# Reading a minibinder's interface with RhuM

The starting design is a 93-residue minibinder that lays its first two helices against a largely helical surface of the RhuM protein. Every structure and outcome here is computed, and none comes from a binding experiment.

Target sequence: MKRDIIIIEDKAVSVTGNDLWMTATEIAGLFHTTVPAVNAAIRAVRKSDVLNDYEVCRYMQLENGLYADVYALEIIIPVAFRLNTYNTHLFRTWLVGKALAKEKRQAYVMFIQNGKSGYC

Starting design: SPVEVAAAEAVEVVRAYLRTGERRLANLVAMAMLGTAAAEGLNEESLEELVGALRAVERALPDHAPAIKERIREILEENGRQDNPTYLQTFED

Folding the sequences together gives this model.
Amino acid sequence: MKRDIIIIEDKAVSVTGNDLWMTATEIAGLFHTTVPAVNAAIRAVRKSDVLNDYEVCRYMQLENGLYADVYALEIIIPVAFRLNTYNTHLFRTWLVGKALAKEKRQAYVMFIQNGKSGYC
Amino acid sequence: SPVEVAAAEAVEVVRAYLRTGERRLANLVAMAMLGTAAAEGLNEESLEELVGALRAVERALPDHAPAIKERIREILEENGRQDNPTYLQTFED
């Protein structure tokens, strides 16, 4: 029953690990909004023909012994784009940084694979 | 405005995901791009950038193109651009 979450503290976004699963209550706390607003955003994301992948949602027992639905990053990301708060802005900015960092790493790998001595 | 900031962030993420081959994530953000009401009030530059990013996803994911075209049409109509000659190509497919 181990799971990781996303935290925003002092305007900095961080993750506790690589196995991200968050309840609607935790997402509402992350984005500084209400549980009903998060649930409405999740419903809208899941109604998309693109998101018929039920592997992004689990029903699991939490540390407090209660059972809840938990949502993967593939749900949390589009929810952040449907809600408009200061914290969703911080999260979206962090996400841009992560995507650009990945793009930069991929460009370096392609440079080496093209057979050039690329060490400087 | 908060709506323009969120739209710009969506455009950056979508284009970065497309460049890195993360097509599923690009499509998730594209389909979630601000609700119908949240797309209202974009200035012309922000609207053009948003439409451009959505069309890039449309070209990258042909199986999802009809849904993406409908979303582009909705955004243009919500922003009063349904009759704008700049976007006529969007409605001719």

On the binder's first helix, Glu9 pairs with target Arg92, Val13 meets target Phe81, Leu95 and Val96, and Arg19 pairs with target Glu103. Glu22 in the following loop reaches target Lys102, while Leu28, Val29 and Ala32 on the second helix cover the area around target Pro78 and Phe81. Each mutant is made from, and compared with, the best design so far, called the working design.

## 1. Position 22

Binder Glu22 forms a salt bridge with target Lys102, so what happens with aspartate in its place? Predicted binding is sharply reduced. Asp22 only grazes target Leu100, the pose shifts, and binder Val13 leaves target Leu95 and Val96. In this setting, the shorter acid seems unable to maintain the bridge.

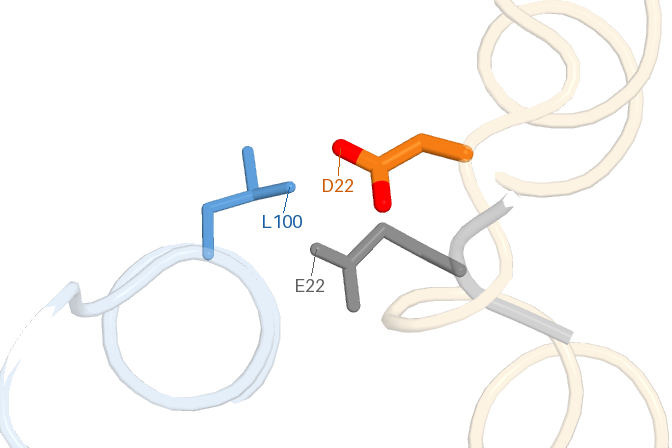
Aspartate (orange) in place of Glu22 (gray) near target Leu100 (blue), with the old binder laid onto the new pose. In every panel, a dashed line is a polar contact in that particular model; the discussion ignores those that don't recur across predictions.

## 2. Positions 9 and 36

Binder Glu9 hydrogen-bonds to target His89 and Thr93 besides bridging to Arg92, while binder Thr36 has no steady contact. What about glutamine in place of Glu9 and glutamate in place of Thr36? Predicted binding is improved, and this becomes the working design. Gln9 hydrogen-bonds to target Arg92 and Thr93 and touches Val96, while Glu36 brushes target Arg82. The neutral amide may fit better, though either replacement could be responsible.

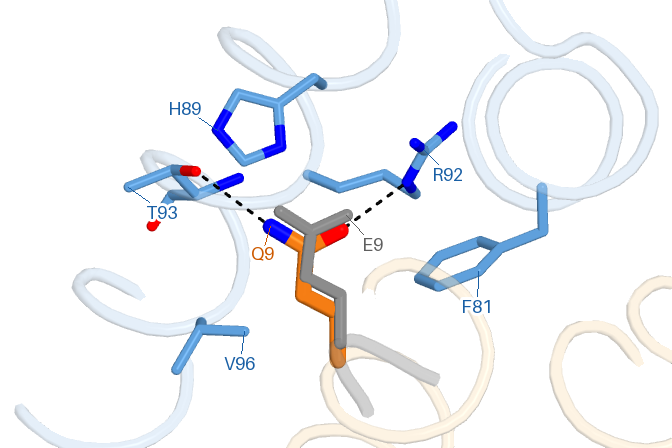
Glutamine in place of Glu9, with target Phe81, His89, Arg92, Thr93 and Val96.

## 3. Positions 9, 17 and 22

Suppose we put aspartate in place of Gln9, leucine in place of Tyr17 and lysine in place of Glu22, which meet target Arg92, Ala99 and Lys102 respectively. What follows? The predicted effect is strongly negative. The pose moves, and although Asp9 bridges to target Arg92, Leu17 has no steady partner and Lys22 faces target Lys102. Repulsion between the lysines plausibly contributes.

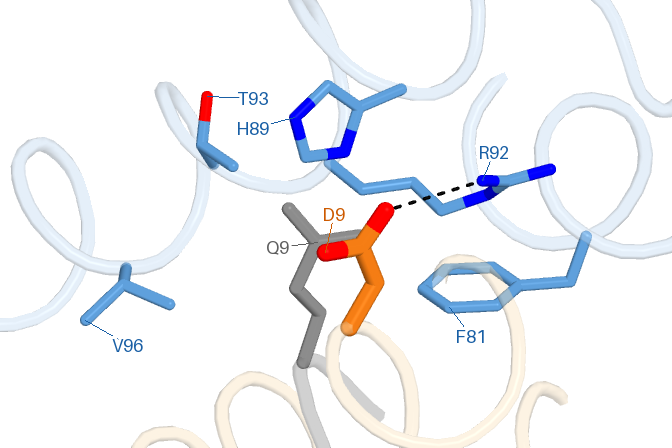
Aspartate in place of Gln9, with target Phe81, His89, Arg92, Thr93 and Val96.

## 4. Positions 9 and 22

How about arginine in place of Gln9, which bonds to target Arg92 and Thr93, with glutamine in place of Glu22, the partner of target Lys102? This pair is expected to hurt badly. No reliable pose emerges, so contacts cannot explain it, but adding a positive charge and removing a negative one probably suits these basic neighbours poorly.

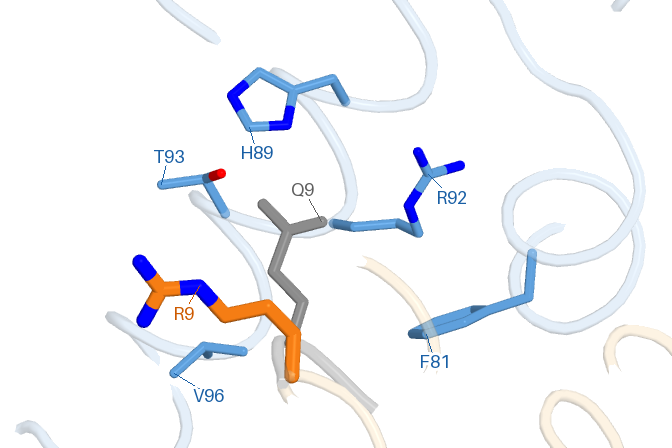
Arginine in place of Gln9, with target Phe81, His89, Arg92, Thr93 and Val96.

## 5. Positions 4, 22 and 39

Binder Glu4 and Ala39 lack steady contacts, and Glu22 still pairs with target Lys102. What comes of aspartate in place of both glutamates and arginine in place of Ala39? The predicted effect is positive, and all three carry forward. Asp22 keeps the salt bridge this time, Asp4 stays unengaged, and Arg39 lies near the like charge of target Arg82. These contacts do not explain the gain, but comparison with the first mutant suggests that Asp22 depends on its context.

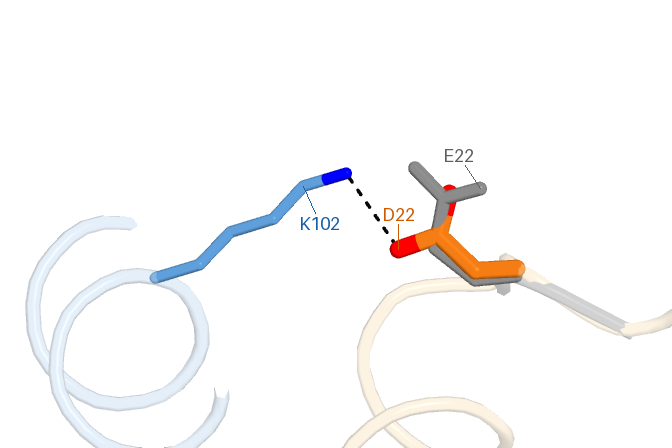
Aspartate in place of Glu22, with target Lys102.

## 6. Position 6

Binder Ala6 rests against target Arg92. What does tyrosine do in its place? Predicted binding is greatly reduced. Tyr6 touches target Arg92 and Phe81 and hydrogen-bonds to the latter's backbone, none of which accounts for the loss. Perhaps a large ring is costly to accommodate here.

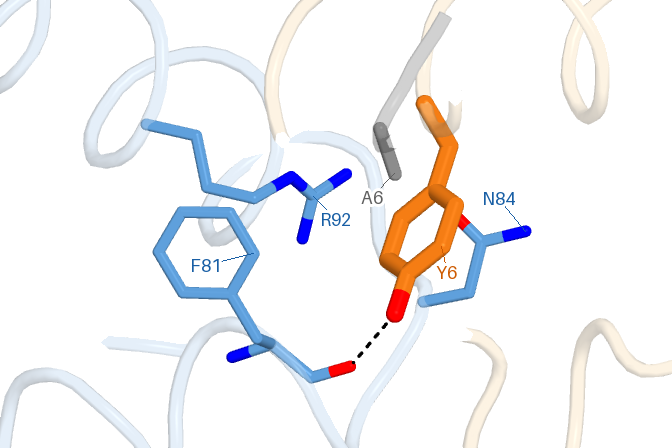
Tyrosine in place of Ala6, with target Phe81, Asn84 and Arg92.

## 7. Positions 12 and 29

Binder Glu12 lies against target Val96, and binder Val29 against target Phe81. What would you expect from glutamine in place of Glu12 and alanine in place of Val29? Together they are expected to hurt considerably. Gln12 keeps its contact, but Ala29 has none that lasts, and in the shifted pose binder Leu28 and Ala32 leave target Pro78. Lost hydrophobic packing is a likely cause, although neither replacement is tested alone.

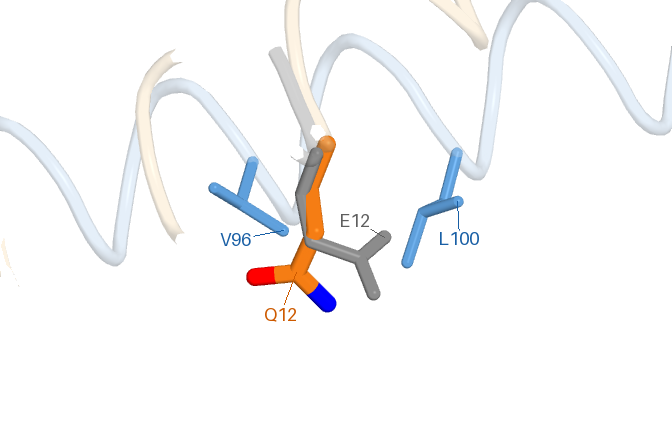
Glutamine in place of Glu12, with target Val96 and Leu100.

## 8. Positions 13 and 64

Binder Val13 meets target Leu95 and Val96, while His64, on the binder's fourth helix, meets target Val50. How do isoleucine in place of Val13 and tyrosine in place of His64 fare? The predicted effect is large and negative. Ile13 adds target Phe81 to its contacts, but Tyr64 loses hold of the target. Either that loss or crowding around Ile13 could be responsible.

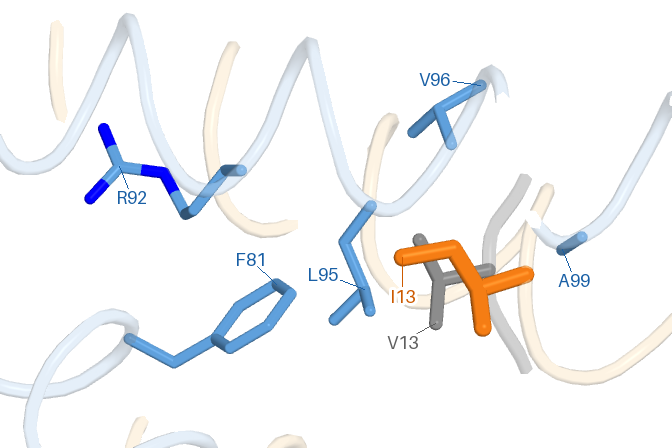
Isoleucine in place of Val13, with target Phe81, Arg92, Leu95, Val96 and Ala99.

## 9. Position 24

Arg24, on the binder's second helix, now bridges to target Glu55 and hydrogen-bonds to the backbone of target Val50. What if phenylalanine takes its place? Predicted binding is much reduced. The ring lies against target Val50 and Leu51 but makes neither polar interaction, suggesting that this acidic loop needs more than hydrophobic contact.

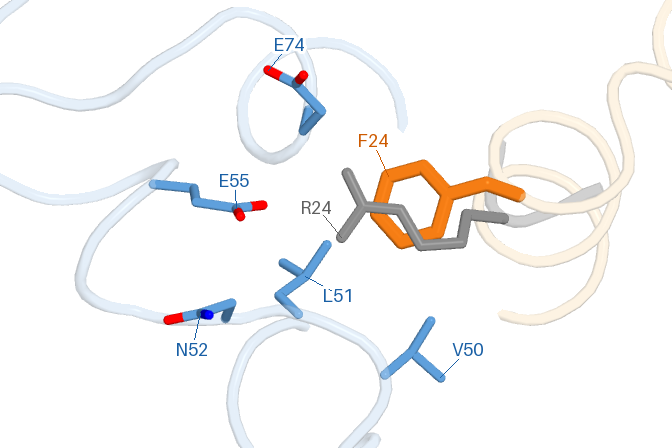
Phenylalanine in place of Arg24, with target Val50, Leu51, Asn52, Glu55 and Glu74.

## 10. Position 19

Binder Arg19 both leans on target Glu103 and pairs with its charge. What is the effect of leucine in its place? This replacement is expected to hurt a great deal. Leu19 still touches the glutamate, so the missing salt bridge is the likeliest explanation.

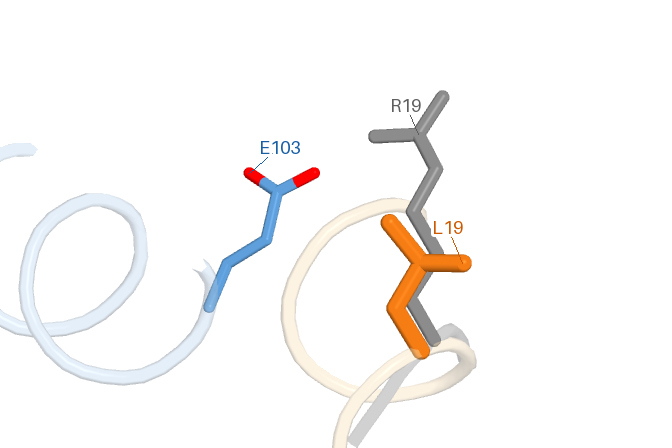
Leucine in place of Arg19, with target Glu103.

## 11. Position 27

What about glycine in place of Asn27, which skims target Val50 from the binder's second helix? It is expected to help, and it joins the working design. Gly27 has no steady target contact, but binder Met33 now reaches target Phe81. Although glycine usually destabilizes helices, removing this side chain may let the surfaces settle together.

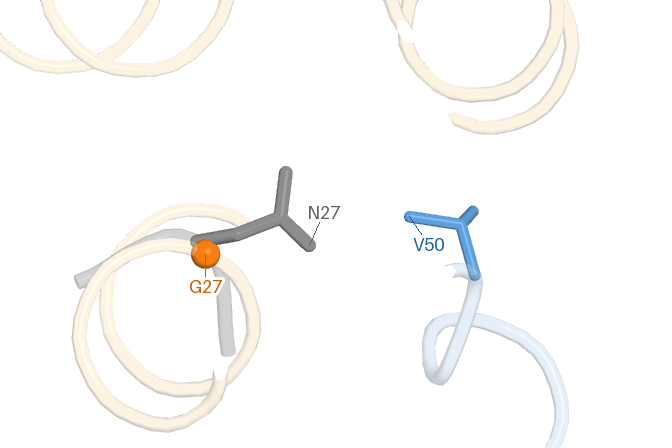
Glycine in place of Asn27, with target Val50.

## 12. Positions 6, 19 and 24

Binder Ala6 touches target Arg92, Arg19 pairs with target Glu103, and Arg24 now bonds to target Asp49 and the backbone of Tyr54. What happens with tryptophan in place of Ala6, lysine in place of Arg19 and threonine in place of Arg24? Predicted binding is steeply reduced. Trp6 sits much as tyrosine does, Lys19 retains the bridge, and Thr24 scarcely reaches target Val50 and Leu51. The bulky ring and the lost loop bonds are both suspects.

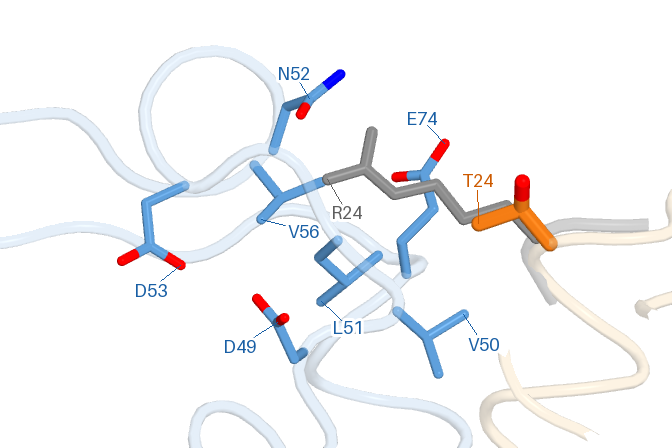
Threonine in place of Arg24, with target Asp49, Val50, Leu51, Asn52, Asp53, Val56 and Glu74.

## 13. Position 24

And valine alone in place of Arg24, the partner of target Asp49, Leu51, Asn52 and Tyr54? The predicted effect is negative. Val24 keeps contact with target Leu51 and Tyr54 but forms no salt bridge or hydrogen bond there, which again suggests that arginine's polar tip matters.

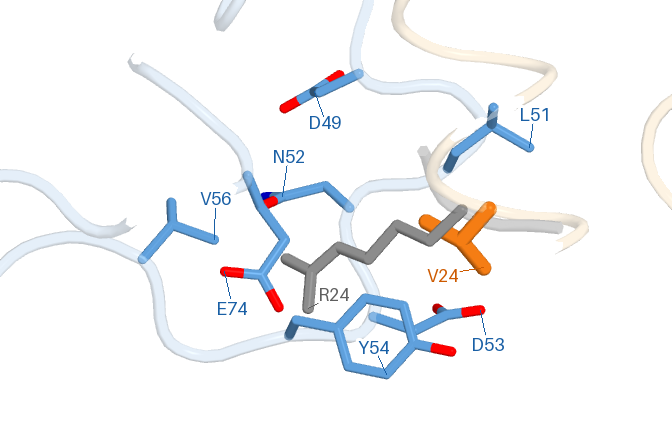
Valine in place of Arg24, with target Asp49, Leu51, Asn52, Asp53, Tyr54, Val56 and Glu74.

## 14. Positions 24, 33 and 68

Binder Arg24 holds the target loop, while binder Met33 and Ile68 touch target Phe81 and Val50 respectively. What results from lysine in place of both Arg24 and Met33, plus valine in place of Ile68? The combination is expected to hurt severely. With no dependable pose, the cause stays open, though a charge beside target Phe81 could be expensive to bury.

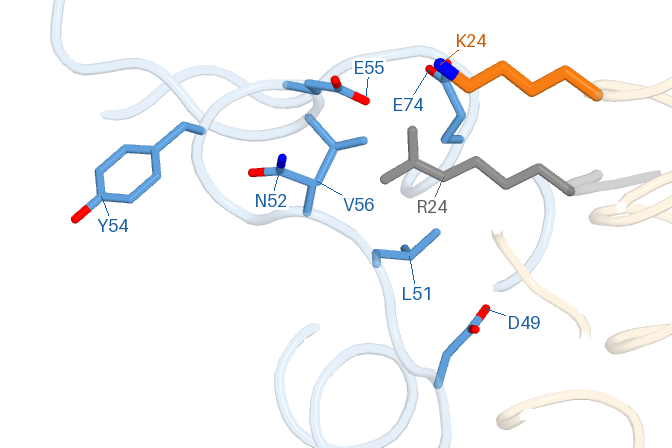
Lysine in place of Arg24, with target Asp49, Leu51, Asn52, Tyr54, Glu55, Val56 and Glu74.

## 15. Positions 20, 29 and 35

Binder Thr20 meets target Lys102, Glu103 and Gln106, binder Val29 covers target Pro78 and Phe81, and binder Gly35 grazes target Arg82. What about asparagine in place of Thr20, leucine in place of Val29 and tryptophan in place of Gly35? Predicted binding is heavily reduced. Asn20 adds a hydrogen bond to the backbone of target Ala99, Leu29 keeps the same partners, and Trp35 finds no steady one. Binder Ala6 and Met33 lose their contacts, so the added bulk may disturb the fit.

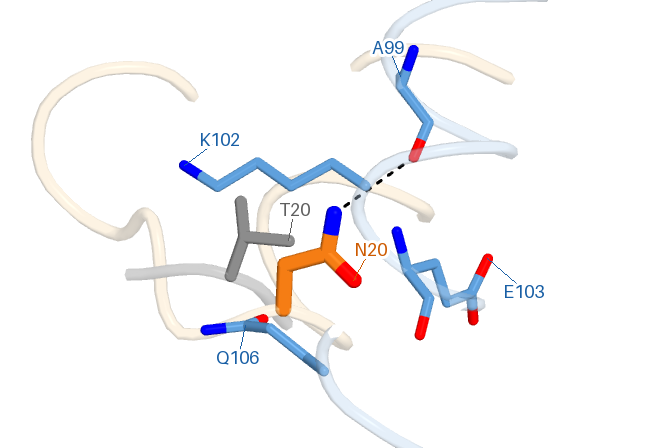
Asparagine in place of Thr20, with target Ala99, Lys102, Glu103 and Gln106.

## 16. Position 64

Binder His64 sits against target Val50 and Leu51. How does methionine do in its place? The predicted effect is strongly negative. Met64 touches both residues, but binder Ile68 loses target Val50. Given the tyrosine mutant too, histidine's compact ring may help organize this patch.

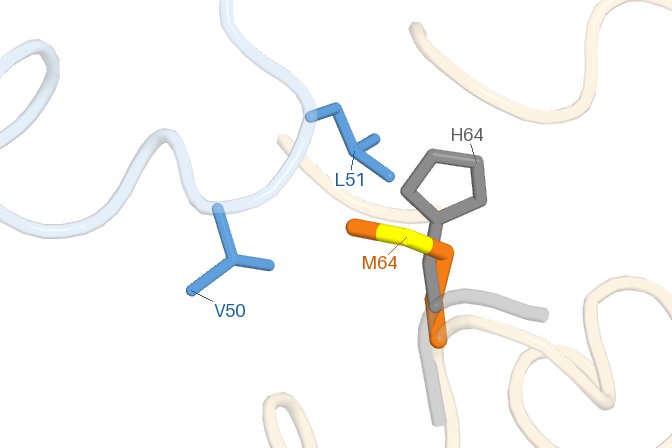
Methionine in place of His64, with target Val50 and Leu51.

## What the predictions favor

The best design is mutant 11, which carries Asp4, Gln9, Asp22, Gly27, Glu36 and Arg39. Its predicted binding is greatly improved over the start, and its interface is modelled with confidence.

Final design: SPVDVAAAQAVEVVRAYLRTGDRRLAGLVAMAMLGEAAREGLNEESLEELVGALRAVERALPDHAPAIKERIREILEENGRQDNPTYLQTFED

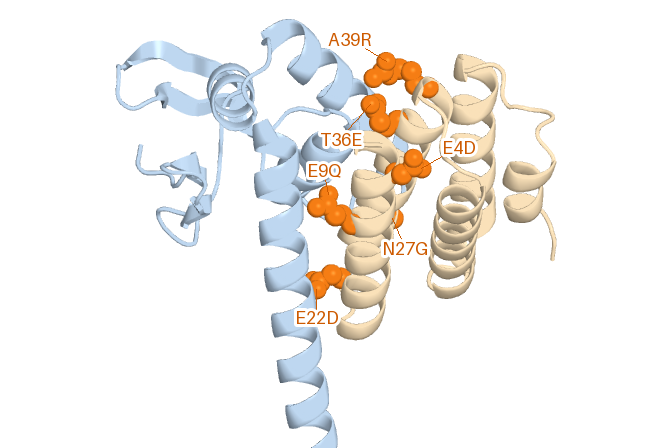
The final complex, with the target pale blue, the binder pale orange and side chains that differ from the start as orange spheres.

The predictions favor a hydrophobic centre, with binder Ala10, Val13, Leu28, Val29, Ala32 and Met33 covering target Pro78, Phe81, Leu95 and Val96. Beside it, binder His64 and Ile68 rest on target Val50.

Around that centre, they favor matched polar partners: binder Gln9 for target Arg92 and Thr93, binder Arg19 for target Glu103, an acid at binder position 22 for target Lys102, and binder Arg24 for the target's acidic loop. Small residues are preferred at binder positions 6 and 27, alanine and glycine respectively.

They argue against large rings at binder position 6, hydrophobic replacements for Arg19 or Arg24, and exchanging His64. Less certainly, since the evidence comes from combined replacements, they also disfavor resizing Val29 or putting positive charge at binder positions 9, 22 and 33.